Client: I have a target and a nanobody designed against it.

The target, a DUF3303 domain-containing protein from Thermoplasma: MAFVIFKSKGDDENAINNFLQEDRVSRMTVLKRDGSMYGEDGTIYLFEGNDEAVNYVKSIKPASMVELDSKEAEKIYRKIKEENDNAEEGMGFVFG

The starting nanobody: QVQLVESGGGLVQAGGSLRLSCAASGRTSNLYAMGWFRQAPGKEREFVAAIRLSSGTTYYADSVKGRFTISRDNAKNTVYLQMNSLKPEDTAVYYCAATIIRIGPVTKPSDYLYWGQGTQVTVSS

This is the structural model for those sequences.
């Protein structure tokens, strides 16, 4: 399971929403968090998938989103995973 | 590419009941939550109720808690809003919304990616 975390630099909601609705992106697991809880300005978005899917979202992300440094991303990823496990707010649900 | 179709709106007397439906079609397998928002003339769109589709966890605005119930039928990819004890201040266009974004409370319009066309609910005194 690979992941990437982007930070939103500005108020570009339309571009971000179009990105999130893109066919391959919308099939990934996507989490959204207020960055201040993790020492970051703005909003952070976590994408989970295989290596190919993660590379794809990096290639098409809006210019307003910035990829976090891998060391910081790892720390944030682990904290988010701990929160989801404790909160019983499911991961990997399939509705259908 | 998710389409949402609301139904069940109409005119009802105060104290009455209505049941709204929202059917989701298209790429629905990755939907995380669905919900209802409403907008009265001259006011901003406000949260009404939401449900996390897998767990069934529900969220309600304080103004409707105890009167409205959101539910789901996963087999039909449909959510319902049962509105009881309706008041004139419930008059609004009601919008169904859906999102793939995994976030805690799913109560903000900005958390929702897909929106229906809306259905009018009018509560007369």
């Amino acid at each position: 399971m690979a992941f990437v975390i982007f930070k939103s630099k500005g108020d570009d909601e339309n571009a971000i929403n179009n990105f999130l609705q893109e066919d391959r992106v919308s099939r990934m697991t996507v989490l959204k968090r207020d960055g201040s809880m993790y020492g970051e300005d703005g909003t952070i978005y976590l994408f989970e998938g295989n290596d190919e899917a993660v590379n794809y979202v990096k290639s098409i992300k809006p210019a307003s989103m910035v990829e976090l440094d891998s060391k910081e991303a790892e720390k944030i990823y682990r904290k988010i995973k701990e929160e989801n496990d404790n909160a019983e707010e499911g991961m990997g649900f399939v509705f259908g | 590419q998710v389409q949402l179709v609301e139904s069940g709106g109409g005119l009802v007397q105060a104290g009455g009941s209505l049941r709204l439906s929202c059917a989701a079609s298209g790429r629905t397998s990755n939907l995380y939550a669905m919900g209802w928002f409403r907008q009265a003339p001259g006011k901003e769109r406000e949260f009404v109720a939401a449900i996390r589709l897998s767990s069934g966890t529900t969220y309600y605005a304080d103004s409707v808690k105890g009167r409205f119930t959101i539910s789901r039928d996963n087999a039909k990819n449909t959510v319902y809003l049962q509105m009881n004890s309706l008041k004139p201040e419930d008059t609004a266009v009601y919008y169904c919304a859906a999102t793939i974004i995994r976030i805690g409370p799913v109560t903000k319009p900005s958390d929702y990616l897909y929106w229906g066309q809306g259905t009018q609910v009018t509560v007369s005194s």

Where do they meet?

Consultant: The site spans a helical stretch of the target, including N17, L20, Q21, D23 and S26, and a strand from T29 to D34. The binder's CDR3 runs along the strand and reaches the helical part, where CDR1 also makes polar contacts. Numbering is sequential along each chain, with no antibody scheme. All structures and binding outcomes here are computed predictions, not measurements.

Client: Taking this binder as the template, what does T99E do in CDR3?

Consultant: It is predicted to be strongly deleterious. T99 has no steady contact with the target, yet the variant has no reliable bound pose. Contacts don't explain this, though the new charge may disturb the loop.

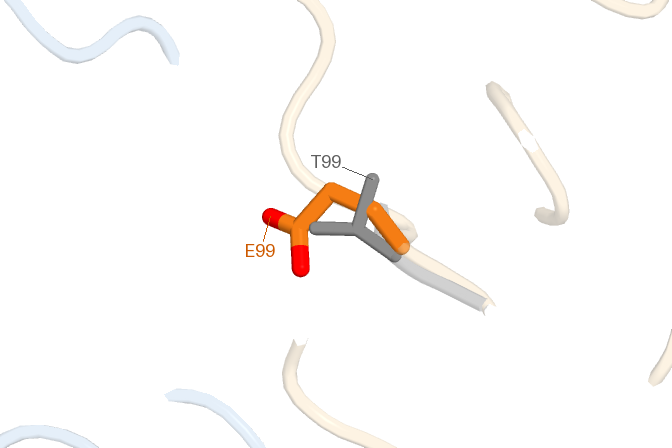
T99E laid onto the starting pose, with the old side chain gray, the new one orange, and no target residue near enough to appear in blue. These views use one predicted model apiece and draw its polar contacts as dashes; some don't hold up in repeat predictions, and the text doesn't count them.

Client: What about S29G+Y114D?

Consultant: The prediction is strongly deleterious. S29 in CDR1 only grazes the target's V94 and F95, while Y114 in CDR3 rests against its Q21. With both replaced, no convincing complex forms. Losing the ring may matter, but so may a more flexible CDR1.

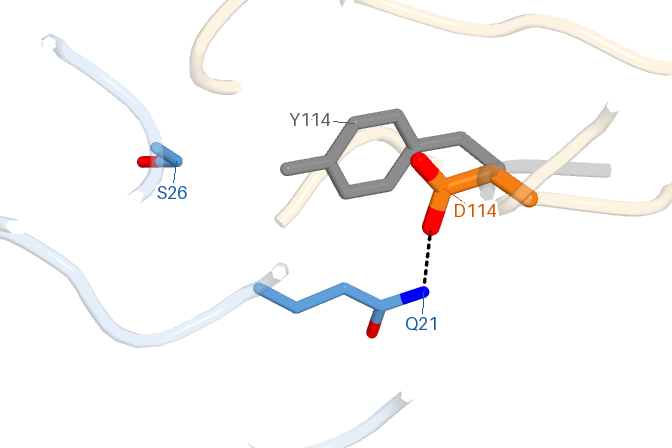
Y114D with target residues Q21 and S26.

Client: And N30G+I103W?

Consultant: This pair is predicted to be severely deleterious. N30 in CDR1 hydrogen-bonds to the backbone of target S26 and M28, and I103 in CDR3 lies against target K32. Glycine cannot make those side-chain bonds and tryptophan adds bulk, so either could account for the loss of a dependable pose.

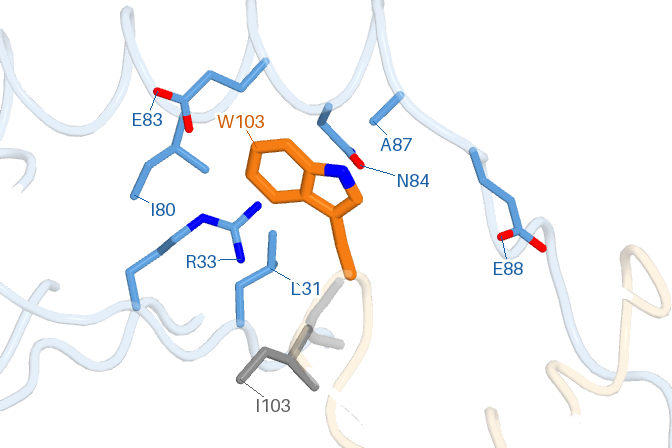
I103W with target residues including L31, R33 and N84.

Client: How does N30D+Y114A fare?

Consultant: It is predicted to be strongly deleterious, and its placement on the target is uncertain. Aspartate lacks the amide that lets N30 donate hydrogen bonds to backbone carbonyls, and alanine removes the ring that meets target Q21. The two effects cannot be separated.

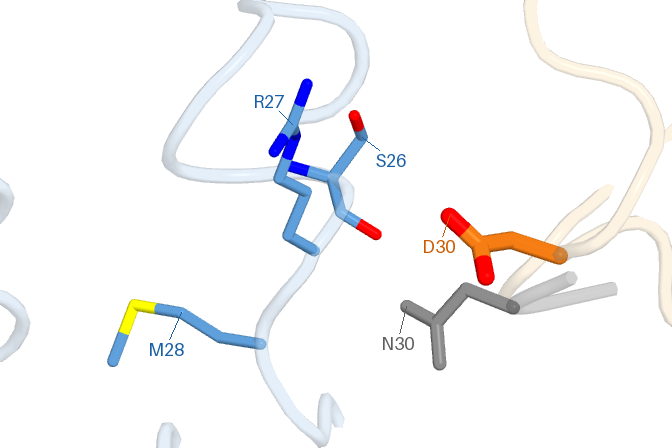
N30D with target residues S26, R27 and M28.

Client: What does R102Y do in CDR3?

Consultant: On this template, it is predicted to be highly deleterious. R102 lies against target T29 and L31, and its backbone hydrogen-bonds to V30, K32 and R33, much like an added strand. Tyrosine could make the same backbone bonds, so the contacts don't fully explain why no reliable pose remains.

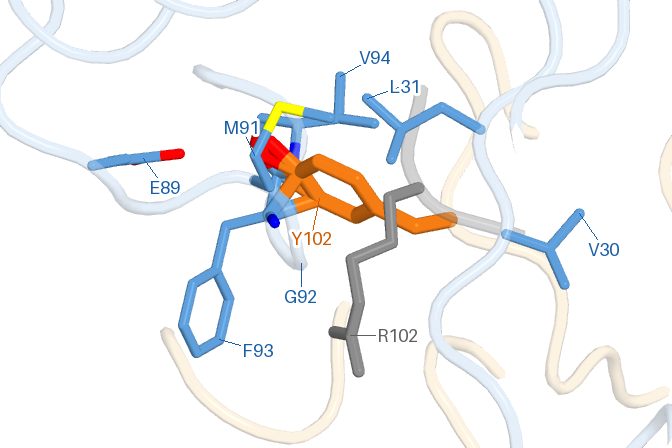
R102Y with target residues including V30, L31 and M91.

Client: And I100Y, in the same loop?

Consultant: It is predicted to be beneficial and joins the template. Isoleucine touches only target S26, whereas tyrosine packs against L20, S26 and V30 and hydrogen-bonds to the L20 backbone. The ring seems to fill the space between helix and strand, with its hydroxyl as an anchor.

Elsewhere, binder R27 gains a hydrogen bond to target S26, and binder I101 reaches target V30. Binder N30 loses its bond to target M28, and binder D111 its salt bridge with target K32.

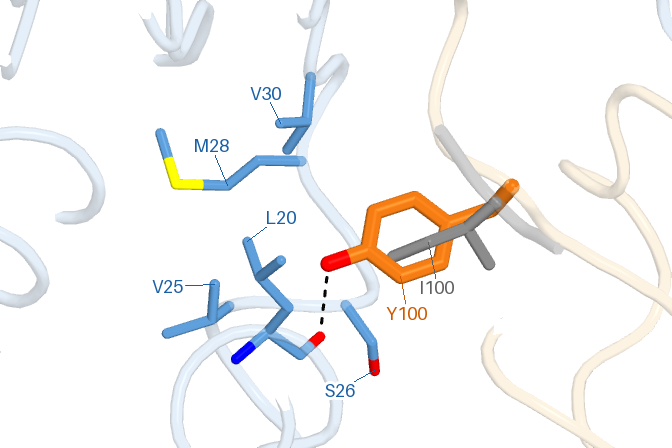
I100Y with target residues L20, V25, S26, M28 and V30.

Client: What happens with R52N+Y100K?

Consultant: The pair is predicted to be strongly deleterious, with no trustworthy pose. R52 in CDR2 only brushes target E89. Lysine at 100 gives up the ring and brings a charge toward the target's nonpolar L20 and V30. That is the likelier cause, though it is not isolated.

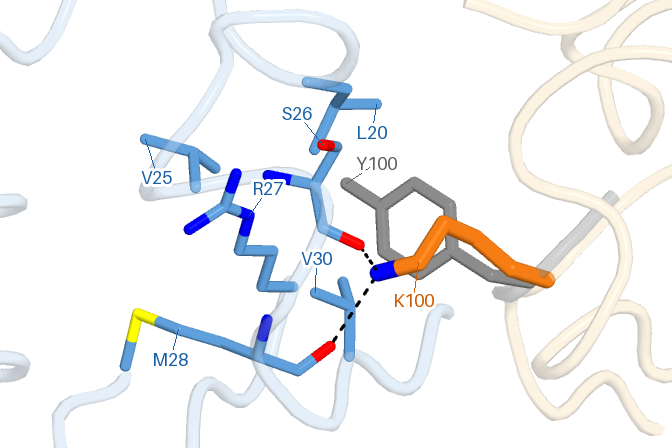
Y100K with target residues including L20, S26 and V30.

Client: And Y100Q+L113M?

Consultant: A strongly deleterious effect is predicted, and the binder no longer settles in a clear position. Glutamine can hydrogen-bond but lacks tyrosine's broad face. L113 in CDR3 sits against target N17, L20 and Q21, where a more flexible methionine may fit less well. Either could be responsible.

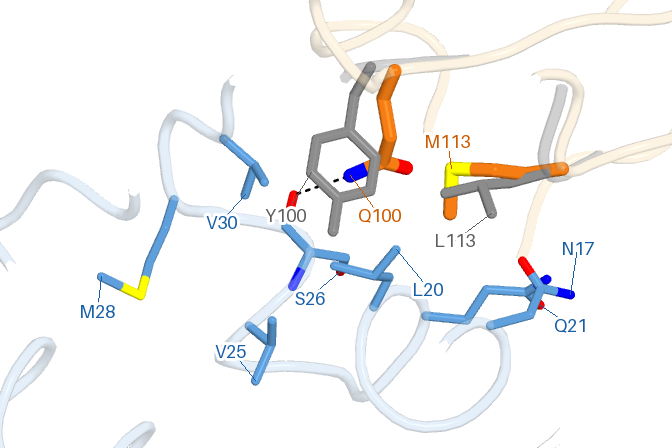
Y100Q+L113M with target residues including N17, L20, Q21 and V30.

Client: How about I101V+G104T, both in CDR3?

Consultant: Together they are predicted to be beneficial, and the template takes both. I101 touches target L20, V30 and K32, while valine keeps only V30. Neither glycine nor threonine at 104 makes a steady contact, so contacts don't explain the gain. Threonine might stiffen the loop, but neither replacement can be credited alone.

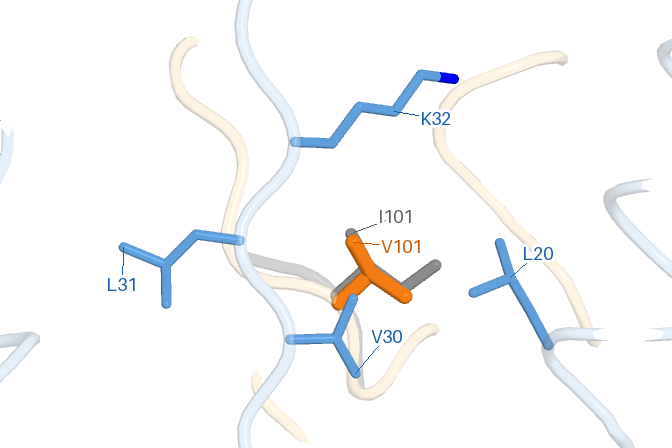
I101V with target residues L20, V30, L31 and K32.

Client: What does Y100V do?

Consultant: It is predicted to be strongly deleterious. Valine only skims target S26 and V30, and loses both the packing and the hydrogen bond at L20. It is nonpolar, but apparently too short to span the space.

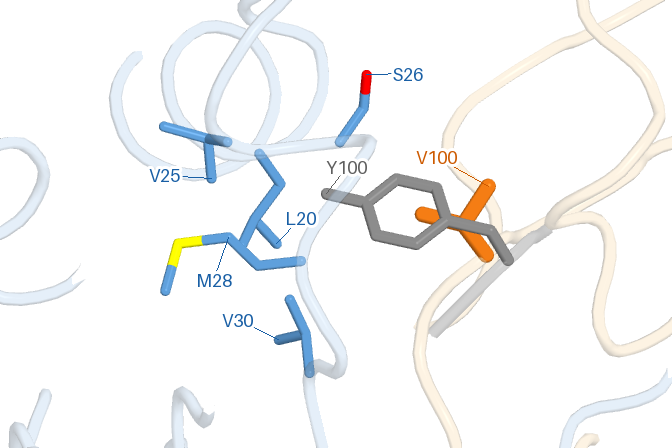
Y100V with target residues including L20, S26 and V30.

Client: And Y100R?

Consultant: Arginine, too, is predicted to be strongly deleterious. It keeps contact with target S26 but loses L20 and V30. Length alone seems insufficient, probably because a flexible, charged side chain suits these nonpolar neighbors poorly.

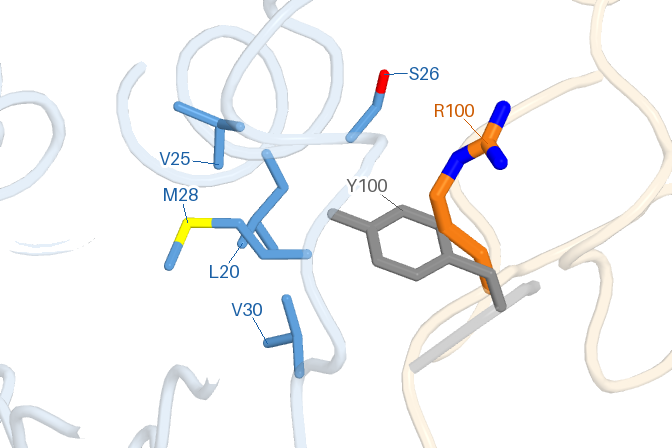
Y100R with target residues including L20, S26 and V30.

Client: What about T57Y in CDR2?

Consultant: That is predicted to be neutral, so the template keeps threonine. The pose shifts, but neither residue holds a steady contact with the target, and the added ring appears to contribute little.

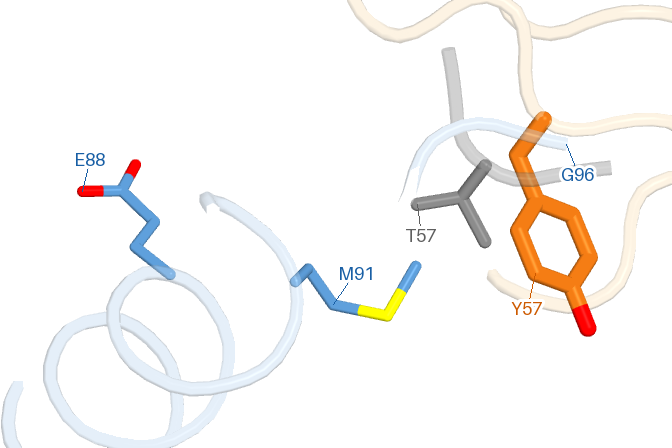
T57Y with target residues E88, M91 and G96.

Client: How does R102H compare?

Consultant: The prediction is neutral, and arginine stays. Histidine keeps the backbone bonds to target V30, K32 and R33 and the packing against L31. It loses the contact with T29 and a hydrogen bond that arginine makes to the M91 backbone in this template. Those two appear dispensable here.

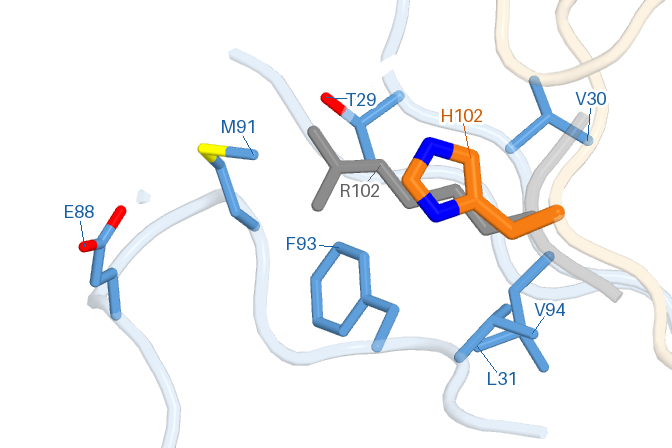
R102H with target residues including T29, V30, L31 and M91.

Client: And R102Y on the current template?

Consultant: This time it is predicted to be neutral, and it is not carried forward. Tyrosine preserves the same backbone bonds and lies against target L31 and M91. Since it is strongly deleterious in predictions for the starting binder, I infer that I100Y, I101V and G104T, singly or together, make this position more tolerant.

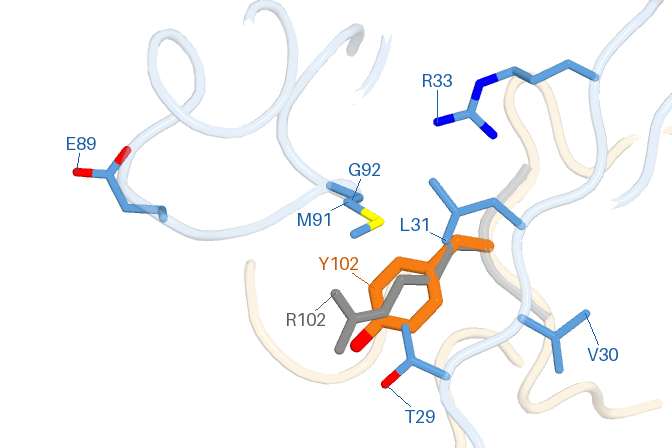
R102Y with target residues including V30, L31, R33 and M91.

Client: What do you get for I103S+K108R in CDR3?

Consultant: The pair is predicted to be beneficial, and both enter the template. Serine keeps isoleucine's contact with target K32. K108 has no steady partner, whereas arginine forms a salt bridge with target D34, despite coming near the positive K32.

The pose also shifts, and binder T104 now pairs its backbone with target K32 and packs against R33. The salt bridge and the longer strand pairing could both help, but the credit cannot be divided between the replacements.

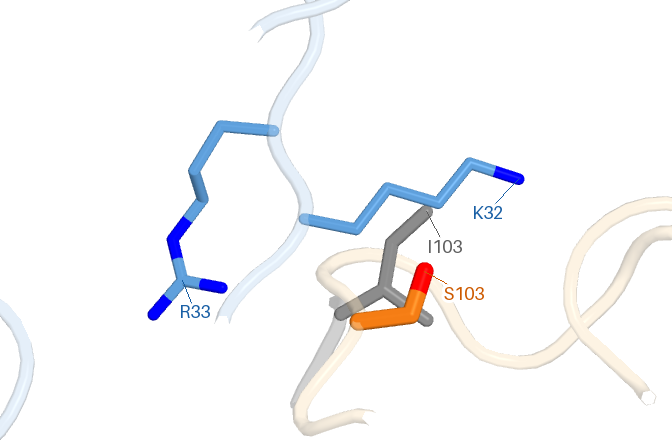
I103S with target residues K32 and R33.

Client: And V101Y+L113N?

Consultant: This variant is predicted to be strongly deleterious and has no reliable pose. In the template, V101 rests against target L20 and V30, and L113 against N17, L20 and Q21. Tyrosine may crowd the first spot, while asparagine removes nonpolar cover from the second. Either may disrupt the packing around L20.

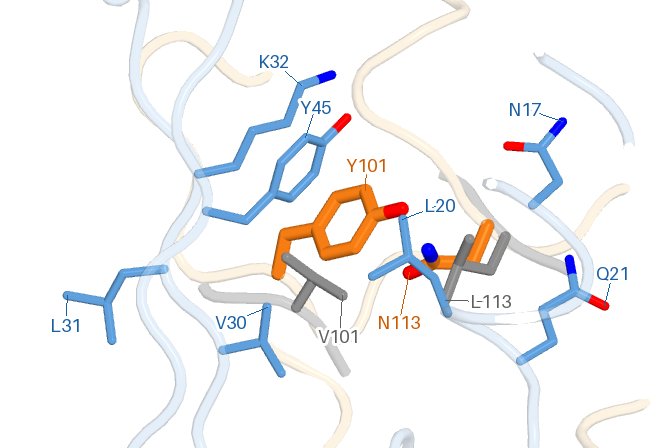
V101Y+L113N with target residues including N17, L20, Q21 and V30.

Client: Which design comes out best overall?

Consultant: The template carrying I100Y+I101V+I103S+G104T+K108R. Its predicted binding is far better than that of the starting design, and its interface is modeled with confidence.

Its sequence: QVQLVESGGGLVQAGGSLRLSCAASGRTSNLYAMGWFRQAPGKEREFVAAIRLSSGTTYYADSVKGRFTISRDNAKNTVYLQMNSLKPEDTAVYYCAATYVRSTPVTRPSDYLYWGQGTQVTVSS

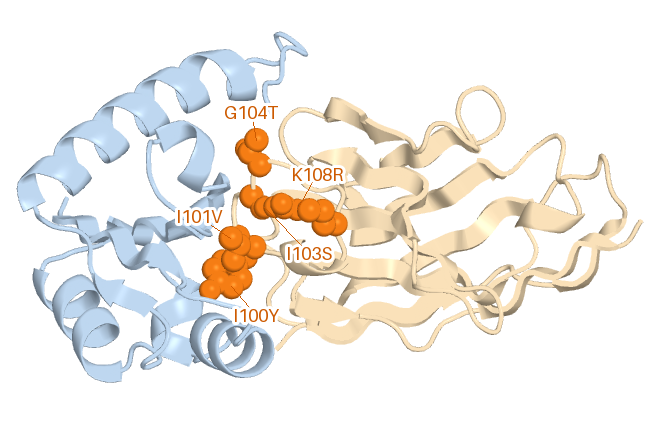
The final complex, with the target pale blue, the binder pale orange and the side chains that differ from the start as orange spheres.

Client: So what does this target want from a binder?

Consultant: The predictions favor a CDR3 that pairs with the target's strand and covers the nonpolar patch at L20 and V30. The clearest preference is tyrosine at binder position 100, which offers both a packing surface and a hydrogen bond. Beside it, the favored design has compact, nonpolar V101 and L113, with Y114 against target Q21.

Binder positions 102 and 104 bond to the strand largely through their backbones. Arginine, histidine and tyrosine all serve at 102 on the intermediate template, but arginine is the safer choice, given the predicted cost of tyrosine in the starting binder. A small serine suffices at 103.

Polar contacts line the edges. Binder R108 pairs with target D34, binder D111 with target K32, and binder R27 with target D23, while binder N30 hydrogen-bonds to the backbone of target S26.

The predictions argue against glutamate at 99 and against valine or arginine at 100. They also suggest caution with lysine or glutamine at 100, large aromatics at 101 or 103, and replacing N30, L113 or Y114, although that evidence comes only from paired replacements.